Designing a minibinder for ribosomal protein uL10

The target is the bacterial large ribosomal subunit protein uL10.

Target sequence: MTKQRKQEIVSELAEKFRKANGFYLVDFVGMNVGDSIRIRRVFKKMNVDYRVAKNTLILRALKEVGDYQLPTEIFSGQTAIIFGYDDPVSPAKTLKENIDKFNKPLFKGAYIDGQFFDAKQLKTVASLPTKQDLMASIVGSLHAPITGIVGSINAVMRDLASVIEEVAKKQAA

Starting binder sequence: SELERELERELEEFVFEVSRELYRLMFEISENPADPEVFRAILRQMREFLESPEMRERIRRIEELQRRLRQ

Predicted structure:
């Protein structure tokens, strides 16, 4: 691969990173052609991009875009990137469903609004409300006083904290 | 209408700020999930965030726009 072609790939990846509201890193080891087609088709319907690239090109693209605080060990082995353009958390729900059904791909981590979630945190990330979910809760409470909006958000927080606590108990067992 | 577009923009900005704080707090609790003091602290922090002057003003603007649209 030429130096020029590598730079073109880095530039393409950098543009996707700039556009995305969140991204996911997976290891596609053990995925056959049918597995890959199935997951790409689902993501295409959601305006979610699935891209395989060499780890060194991914790291160059990330450095070009900004200062991401990511563990370096996730950039080993085989890596695909899932870009969430419309919503940063909706790809996690789909990814978790696919992994629950087919045990593929292996989740490496997610970067959402400045926070990195590691491989053990997929259930947590998949349980996060989308921005559309939050909008629906907030709009549904607009006929009530300010305490209704605050109450709706606090209820979401309680539900999420319960999910995180459940995950921690399973990992400790 | 312009009023409807303004309300939509204000809601989107509010949801953006809320989601960013929510994801940050959930990350912090996931690092210490067995600690009940961390759990209480995240609930307190979200309440304080929503009650901050900036967020109260955003909520006030949203409620005023909604009231105007209902007329």
């Amino acid at each position: 691969m030429t130096k020029q072609r590598k730079q073109e790939i880095v530039s393409e990846l950098a543009e996707k990173f700039r556009k995305a509201n969140g991204f996911y890193l997976v290891d596609f080891v053990g995925m056959n052609v049918g597995d890959s087609i199935r997951i790409r088709r689902v993501f295409k319907k959601m305006n979610v991009d699935y891209r395989v690239a060499k780890n060194t090109l991914i790291l160059r693209a990330l450095k070009e875009v900004g200062d991401y605080q990511l563990p370096t060990e996730i950039f080993s082995g085989q890596t695909a990137i899932i870009f969430g353009y419309d919503d940063p958390v909706s790809p996690a729900k789909t990814l978790k469903e696919n992994i629950d059904k087919f045990n593929k791909p292996l989740f490496k981590g997610a970067y959402i609004d400045g926070q990195f979630f590691d491989a053990k945190q997929l259930k947590t990330v998949a349980s996060l409300p989308t921005k559309q979910d939050l909008m629906a809760s907030i709009v549904g409470s607009l006929h009530a006083p300010i305490t209704g909006i605050v109450g709706s958000i606090n209820a979401v927080m309680r539900d999420l904290a319960s999910v995180i606590e459940e995950v921690a108990k399973k990992q400790a067992a | 209408s312009e009023l409807e577009r303004e309300l939509e923009r204000e809601l989107e900005e509010f949801v953006f700020e809320v989601s960013r704080e929510l994801y940050r707090l959930m990350f912090e609790i996931s690092e210490n999930p067995a600690d009940p003091e961390v759990f209480r602290a995240i609930l307190r922090q979200m309440r304080e965030f929503l009650e901050s002057p900036e967020m109260r003003e955003r909520i006030r603007r949203i409620e005023e726009l909604q009231r105007r649209l209902r007329q």

All structures and outcomes described here are computed predictions, and none has been measured in an experiment.

What happens when the binder's methionine 26 changes to alanine and its alanine 34 to glycine? The result is a predicted gain, and this design becomes the incumbent, the best so far and the base for further changes. The starting binder cannot be placed reliably on the target, but now Ala26, in the first helix, rests against the target's Leu160, while Gly34, in the following loop, grazes its Glu165. A shorter side chain may fit better, or a more flexible loop may help, but neither change can be credited alone.

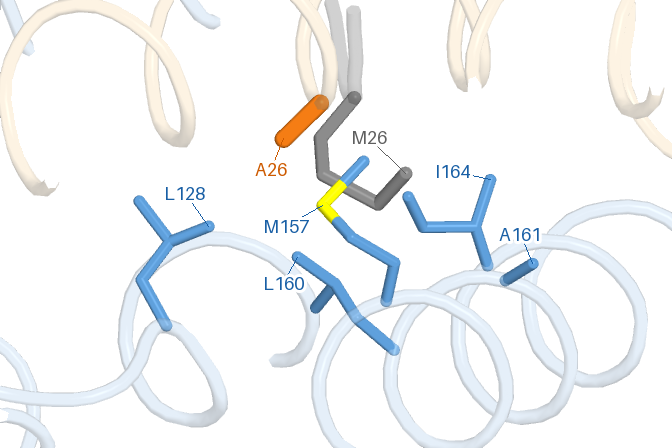
Methionine 26 to alanine near the target's Leu128, Met157, Leu160 and Ile164, with the old side chain gray, the new one orange and target residues blue. In every panel, a dashed line is a polar contact in that particular model; the discussion ignores those that don't recur across predictions.

How does the binder fare with tyrosine 23 changed to aspartate? It suffers a large predicted loss. In the incumbent, Tyr23 reaches from the first helix to the target's Pro88, Val89, Ile112 and Leu128, and hydrogen-bonds to the backbone of Pro129. With aspartate, no dependable binding arrangement emerges. A short, charged side chain probably cannot fill this largely nonpolar pocket or replace the hydrogen bond.

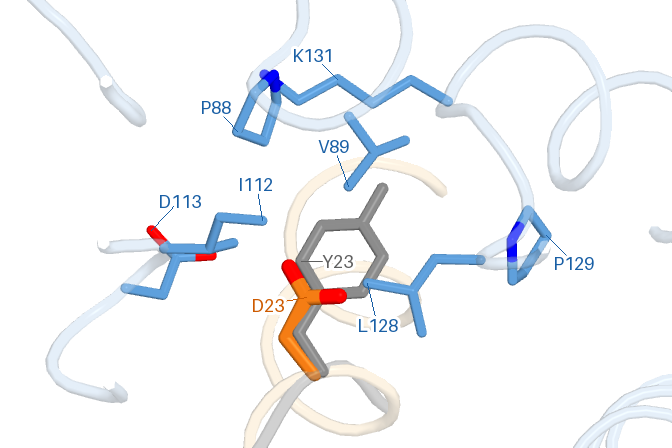
Tyrosine 23 to aspartate, laid onto the incumbent's pose, with the target's Pro88, Val89, Ile112, Leu128 and Pro129.

What about glutamate 12 to aspartate, earlier in the same helix? The prediction is essentially unchanged, and the incumbent stays. Either side chain only brushes the target's Met135, so shortening it while keeping the charge seems to disturb little.

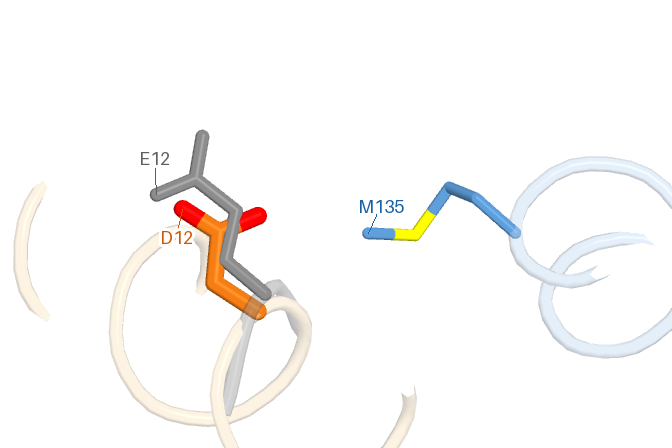
Glutamate 12 to aspartate beside the target's Met135.

What comes of changing leucine 22 to glutamine together with phenylalanine 27 to threonine? This design shows a predicted loss. Both positions lie in the first helix, where Leu22 touches the target's Pro129 and Met157, and Phe27 lies against its strand residues Gln115, Phe116 and Phe117. With the more polar pair, the binder's placement becomes uncertain. Lost hydrophobic packing is a plausible cause, though the two contributions cannot be separated.

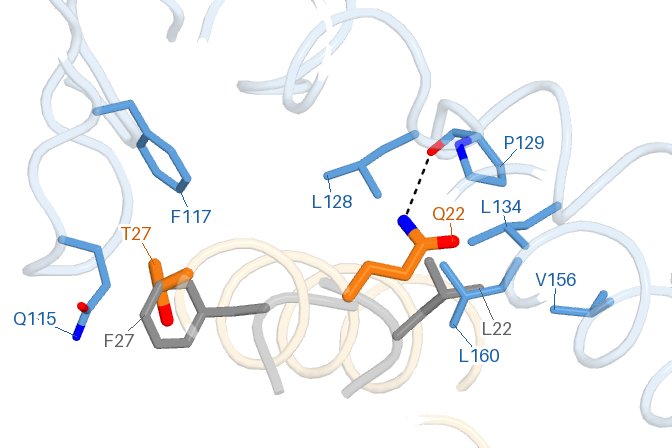
Leucine 22 to glutamine and phenylalanine 27 to threonine, with the target's Gln115, Phe117, Pro129 and Leu160.

How does tyrosine 23 to lysine compare with the incumbent? It brings a large predicted loss. The binder again has no reliable position, where tyrosine offers packing around the target's Val89 and Ile112 and a hydrogen bond to its Pro129. Lysine is long and can donate hydrogen bonds, but a flexible chain with a charged tip is probably a poor substitute for a flat ring.

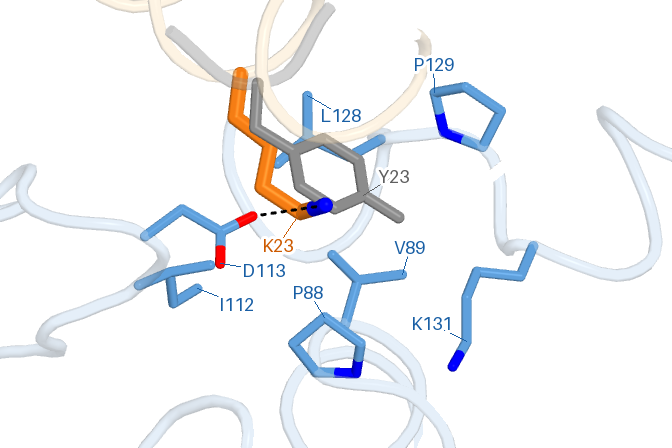
Tyrosine 23 to lysine among the target's Pro88, Val89, Ile112, Leu128 and Pro129.

What if leucine 22 changes to arginine and isoleucine 59 to methionine? A large predicted loss follows, with no trustworthy model of the complex. The incumbent's Leu22 meets the target's Pro129 and Met157, while Ile59, in the binder's third helix, meets the target's Ile146 and Ile149. Arginine may bury a charge among nonpolar residues, and methionine may fit less well than branched isoleucine. Either or both could be responsible.

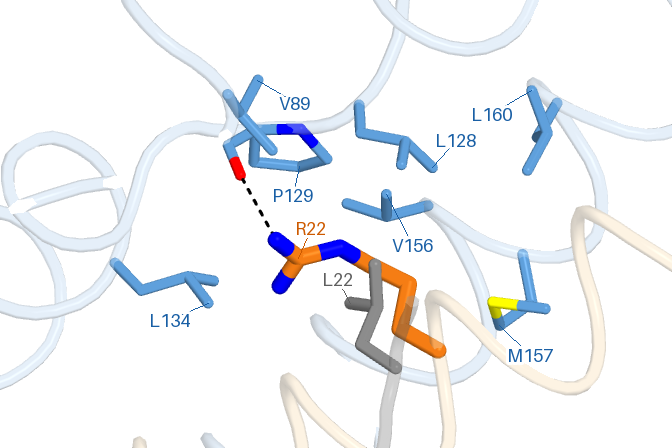
Leucine 22 to arginine near the target's Pro129, Leu134, Met157 and Leu160.

Where does tyrosine 23 to glutamate leave the binder? This is a predicted loss, though a smaller one than with aspartate or lysine. The ring that fills the target's pocket beside Leu128 is gone, and the binder is not placed with any certainty, so contacts cannot explain the milder outcome. Since both charges fare worse, the pocket appears to prefer a large, neutral side chain.

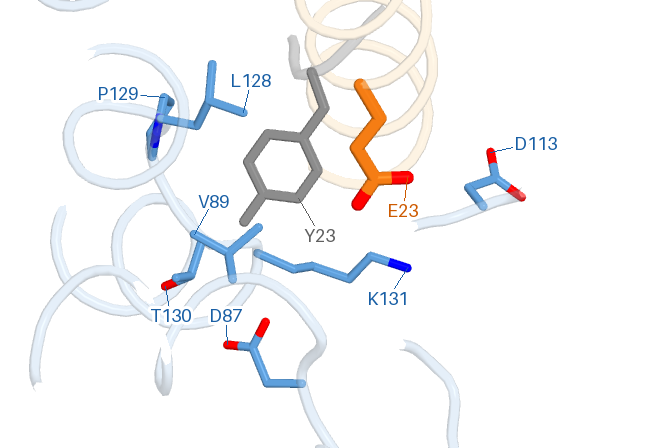
Tyrosine 23 to glutamate with the target's Val89, Asp113, Leu128, Pro129 and Lys131.

What is the effect of alanine 26 to isoleucine combined with phenylalanine 27 to leucine? The design comes out about level, so neither change is kept. Ile26 retains the contact with the target's Leu160 and adds Leu128, while Leu27 holds on to the target's Gln115 and Phe117 but loses Phe116. Nearby, the binder's Leu22 picks up the target's Leu134, its Arg24 reaches Gln115, and its Tyr23 trades Pro88 for Asp113. This region seems able to accommodate a different hydrophobic pair, although opposing effects could be cancelling.

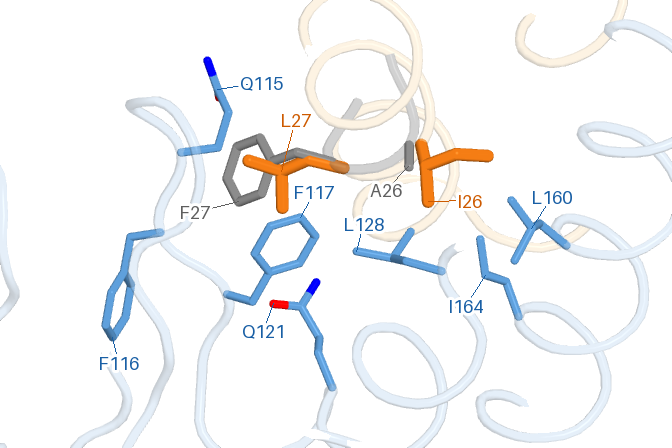
Alanine 26 to isoleucine and phenylalanine 27 to leucine, with the target's Gln115, Phe116, Phe117, Leu128 and Leu160.

What does phenylalanine 39 to aspartate do in the second helix? It yields a predicted gain and a new incumbent. Phe39 lies against the target's Met157, Arg158 and Ala161, whereas Asp39 sits by its Glu165, a pairing of like charges that hardly explains the result. Elsewhere, the binder's Phe14 gains the target's Ile153, its Met46 gains Met157, its Leu43 moves from Asn154 to Arg158, and its Ile59 loses Ile146. Removing the bulky ring may let the helices settle better against the target.

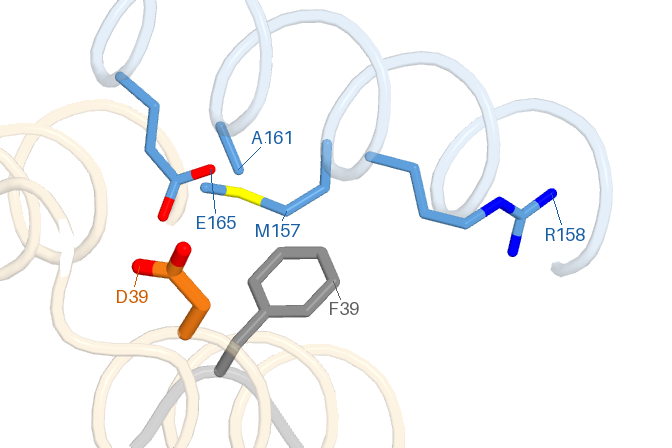
Phenylalanine 39 to aspartate beside the target's Met157, Arg158, Ala161 and Glu165.

And isoleucine 42 to alanine, a turn further along that helix? The predicted gain is large, and this design takes over as the incumbent. Both side chains make only glancing contact with the target's Met157, so the contacts do not account for the improvement. Less bulk here might ease the fit of neighboring residues, but that is conjecture.

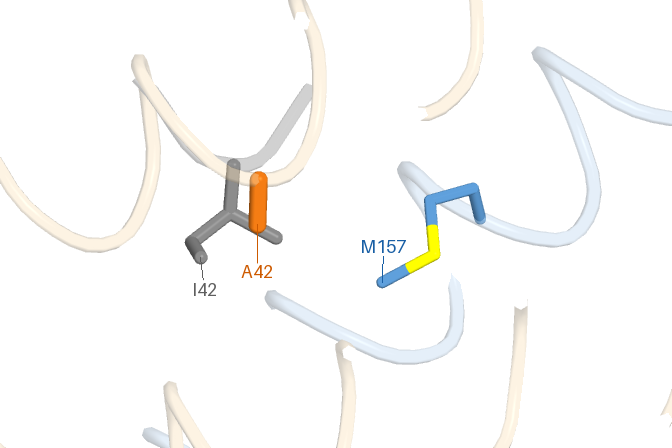
Isoleucine 42 to alanine near the target's Met157.

How does isoleucine 59 to methionine do on its own? It produces a large predicted loss. Ile59 rests on the target's Ile149, while Met59 meets Ile146 and Val150 instead. The binder's Ile62 also loses the target's Leu142, although its Gln66 gains a hydrogen bond to that residue's backbone. Both side chains are hydrophobic, so shape is the likelier issue. This also means that the earlier loss with Arg22 and Met59 cannot be pinned on the arginine.

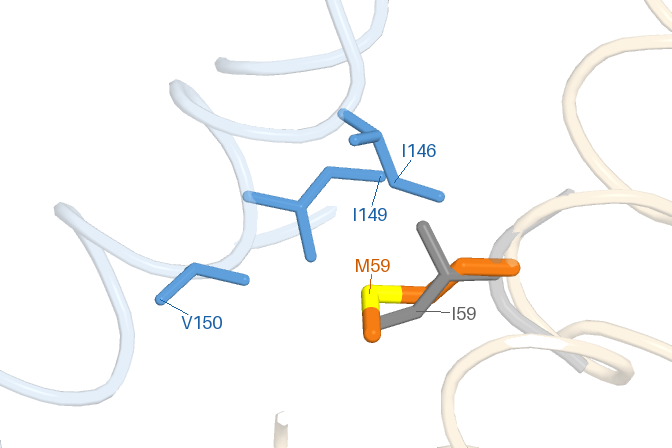
Isoleucine 59 to methionine with the target's Ile146, Ile149 and Val150.

What follows from aspartate 35 to valine, in the loop after the first helix? There is no clear predicted gain or loss, and Asp35 stays. Old and new residues alike just skim the target's Glu165, perhaps too loosely for the removal of a negative charge to matter.

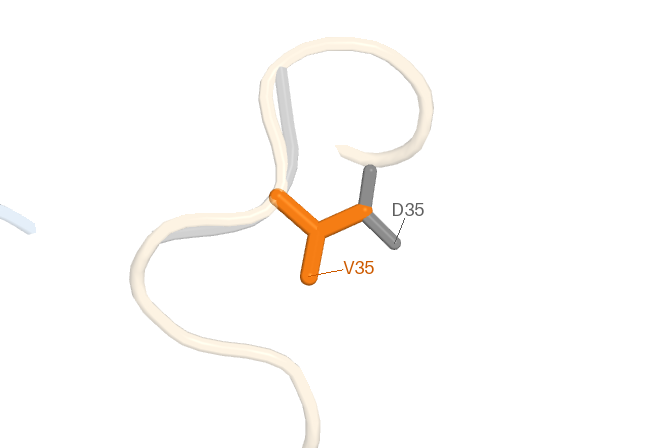
Aspartate 35 to valine, with no target residue close enough to be drawn.

How does the design respond to arginine 20 to alanine? The prediction holds roughly steady, and the incumbent is retained. From the first helix, Arg20 leans on the target's Asp113, which alanine scarcely reaches. Despite the opposite charges, the contact seems to contribute little, as is common for charged groups exposed to water.

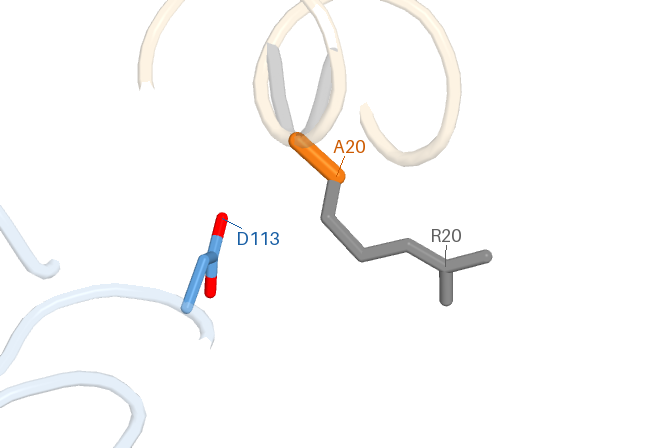
Arginine 20 to alanine beside the target's Asp113.

What about changing the neighboring serine 19 to tyrosine? Here the outcome is a large predicted loss. Ser19 sits against the target's Lys131, and with tyrosine the binder no longer docks convincingly. The likely reason is crowding, since a space that suits serine may have no room for an aromatic ring.

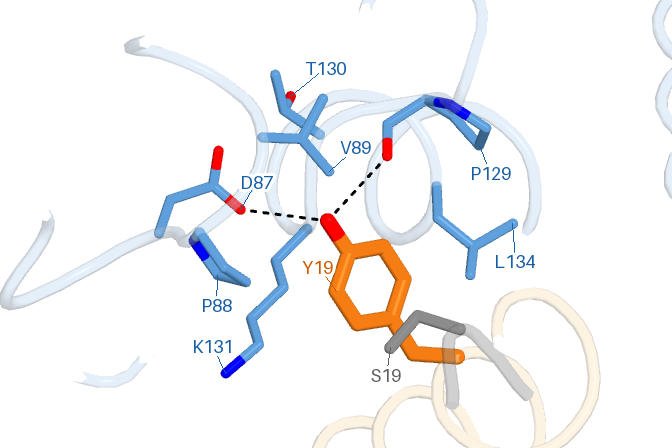
Serine 19 to tyrosine near the target's Val89, Pro129, Lys131 and Leu134.

What happens with phenylalanine 27 to histidine? The two designs are about even, so Phe27 remains. Phenylalanine lies across the target's Gln115, Phe116 and Phe117. Histidine still touches Gln115 and Phe117, and forms hydrogen bonds to Gln115 and the backbone of Phe116. These polar interactions may make up for the reduced packing.

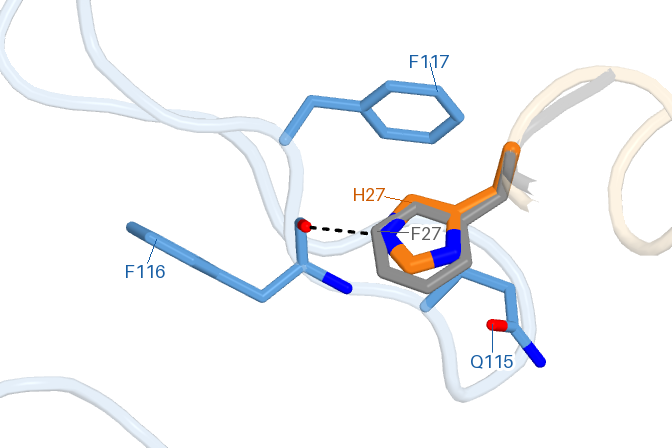
Phenylalanine 27 to histidine against the target's Gln115, Phe116 and Phe117.

What does arginine 70 to glutamate do at the tip of the third helix? It makes no appreciable predicted difference and is not carried forward. Arg70 hydrogen-bonds to the backbone of the target's Leu142, whereas Glu70 has no lasting contact with the target. Helix ends are often mobile, which may be why this bond appears dispensable.

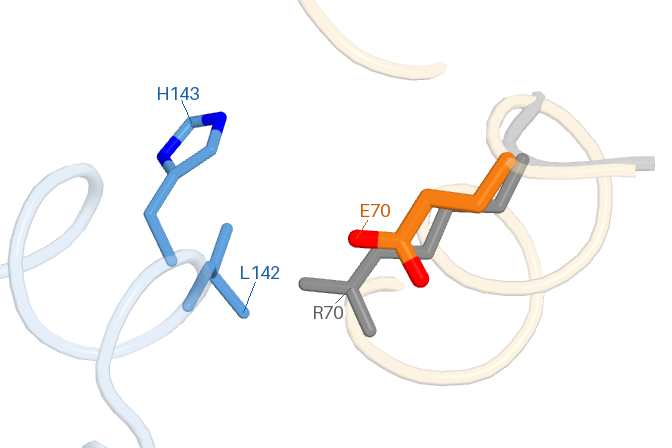
Arginine 70 to glutamate near the target's Leu142 and His143.

The best design overall carries methionine 26 to alanine, alanine 34 to glycine, phenylalanine 39 to aspartate and isoleucine 42 to alanine, which together give a large predicted gain over the start and a confidently modelled interface.

Its sequence: SELERELERELEEFVFEVSRELYRLAFEISENPGDPEVDRAALRQMREFLESPEMRERIRRIEELQRRLRQ

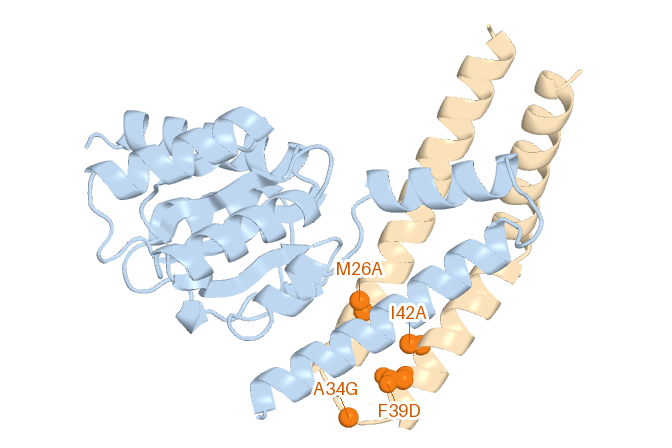
The whole final complex, with the target pale blue, the binder pale orange and the side chains that differ from the start as orange spheres.

Against this target, the predictions favor a broad hydrophobic face anchored by the binder's Tyr23, whose ring sits among the target's Pro88, Val89, Ile112 and Leu128 while it hydrogen-bonds to the Pro129 backbone. The binder's Phe14, Val18, Leu22, Leu25, Leu43, Met46 and Leu50 cover the target's helical surface around Ile153 and Met157, and branched isoleucine is preferred to methionine at binder position 59. Facing the target's strand, position 27 is more forgiving, accepting phenylalanine, histidine or, alongside Ile26, leucine. At the rim, the binder's Ser30 and Glu31 hydrogen-bond to the target's Gln121, and its Gly34 backbone to Glu165.

The predictions also favor limited bulk beside that face: serine over tyrosine at binder position 19, aspartate over phenylalanine at 39 and alanine over isoleucine at 42. Ala26 and Gly34 are supported only as a pair, and the changes tried at 12, 20, 35 and 70 matter little. What the predictions argue against is a charge at 23, a large ring at 19, methionine at 59, and polar replacements at 22 and 27 together.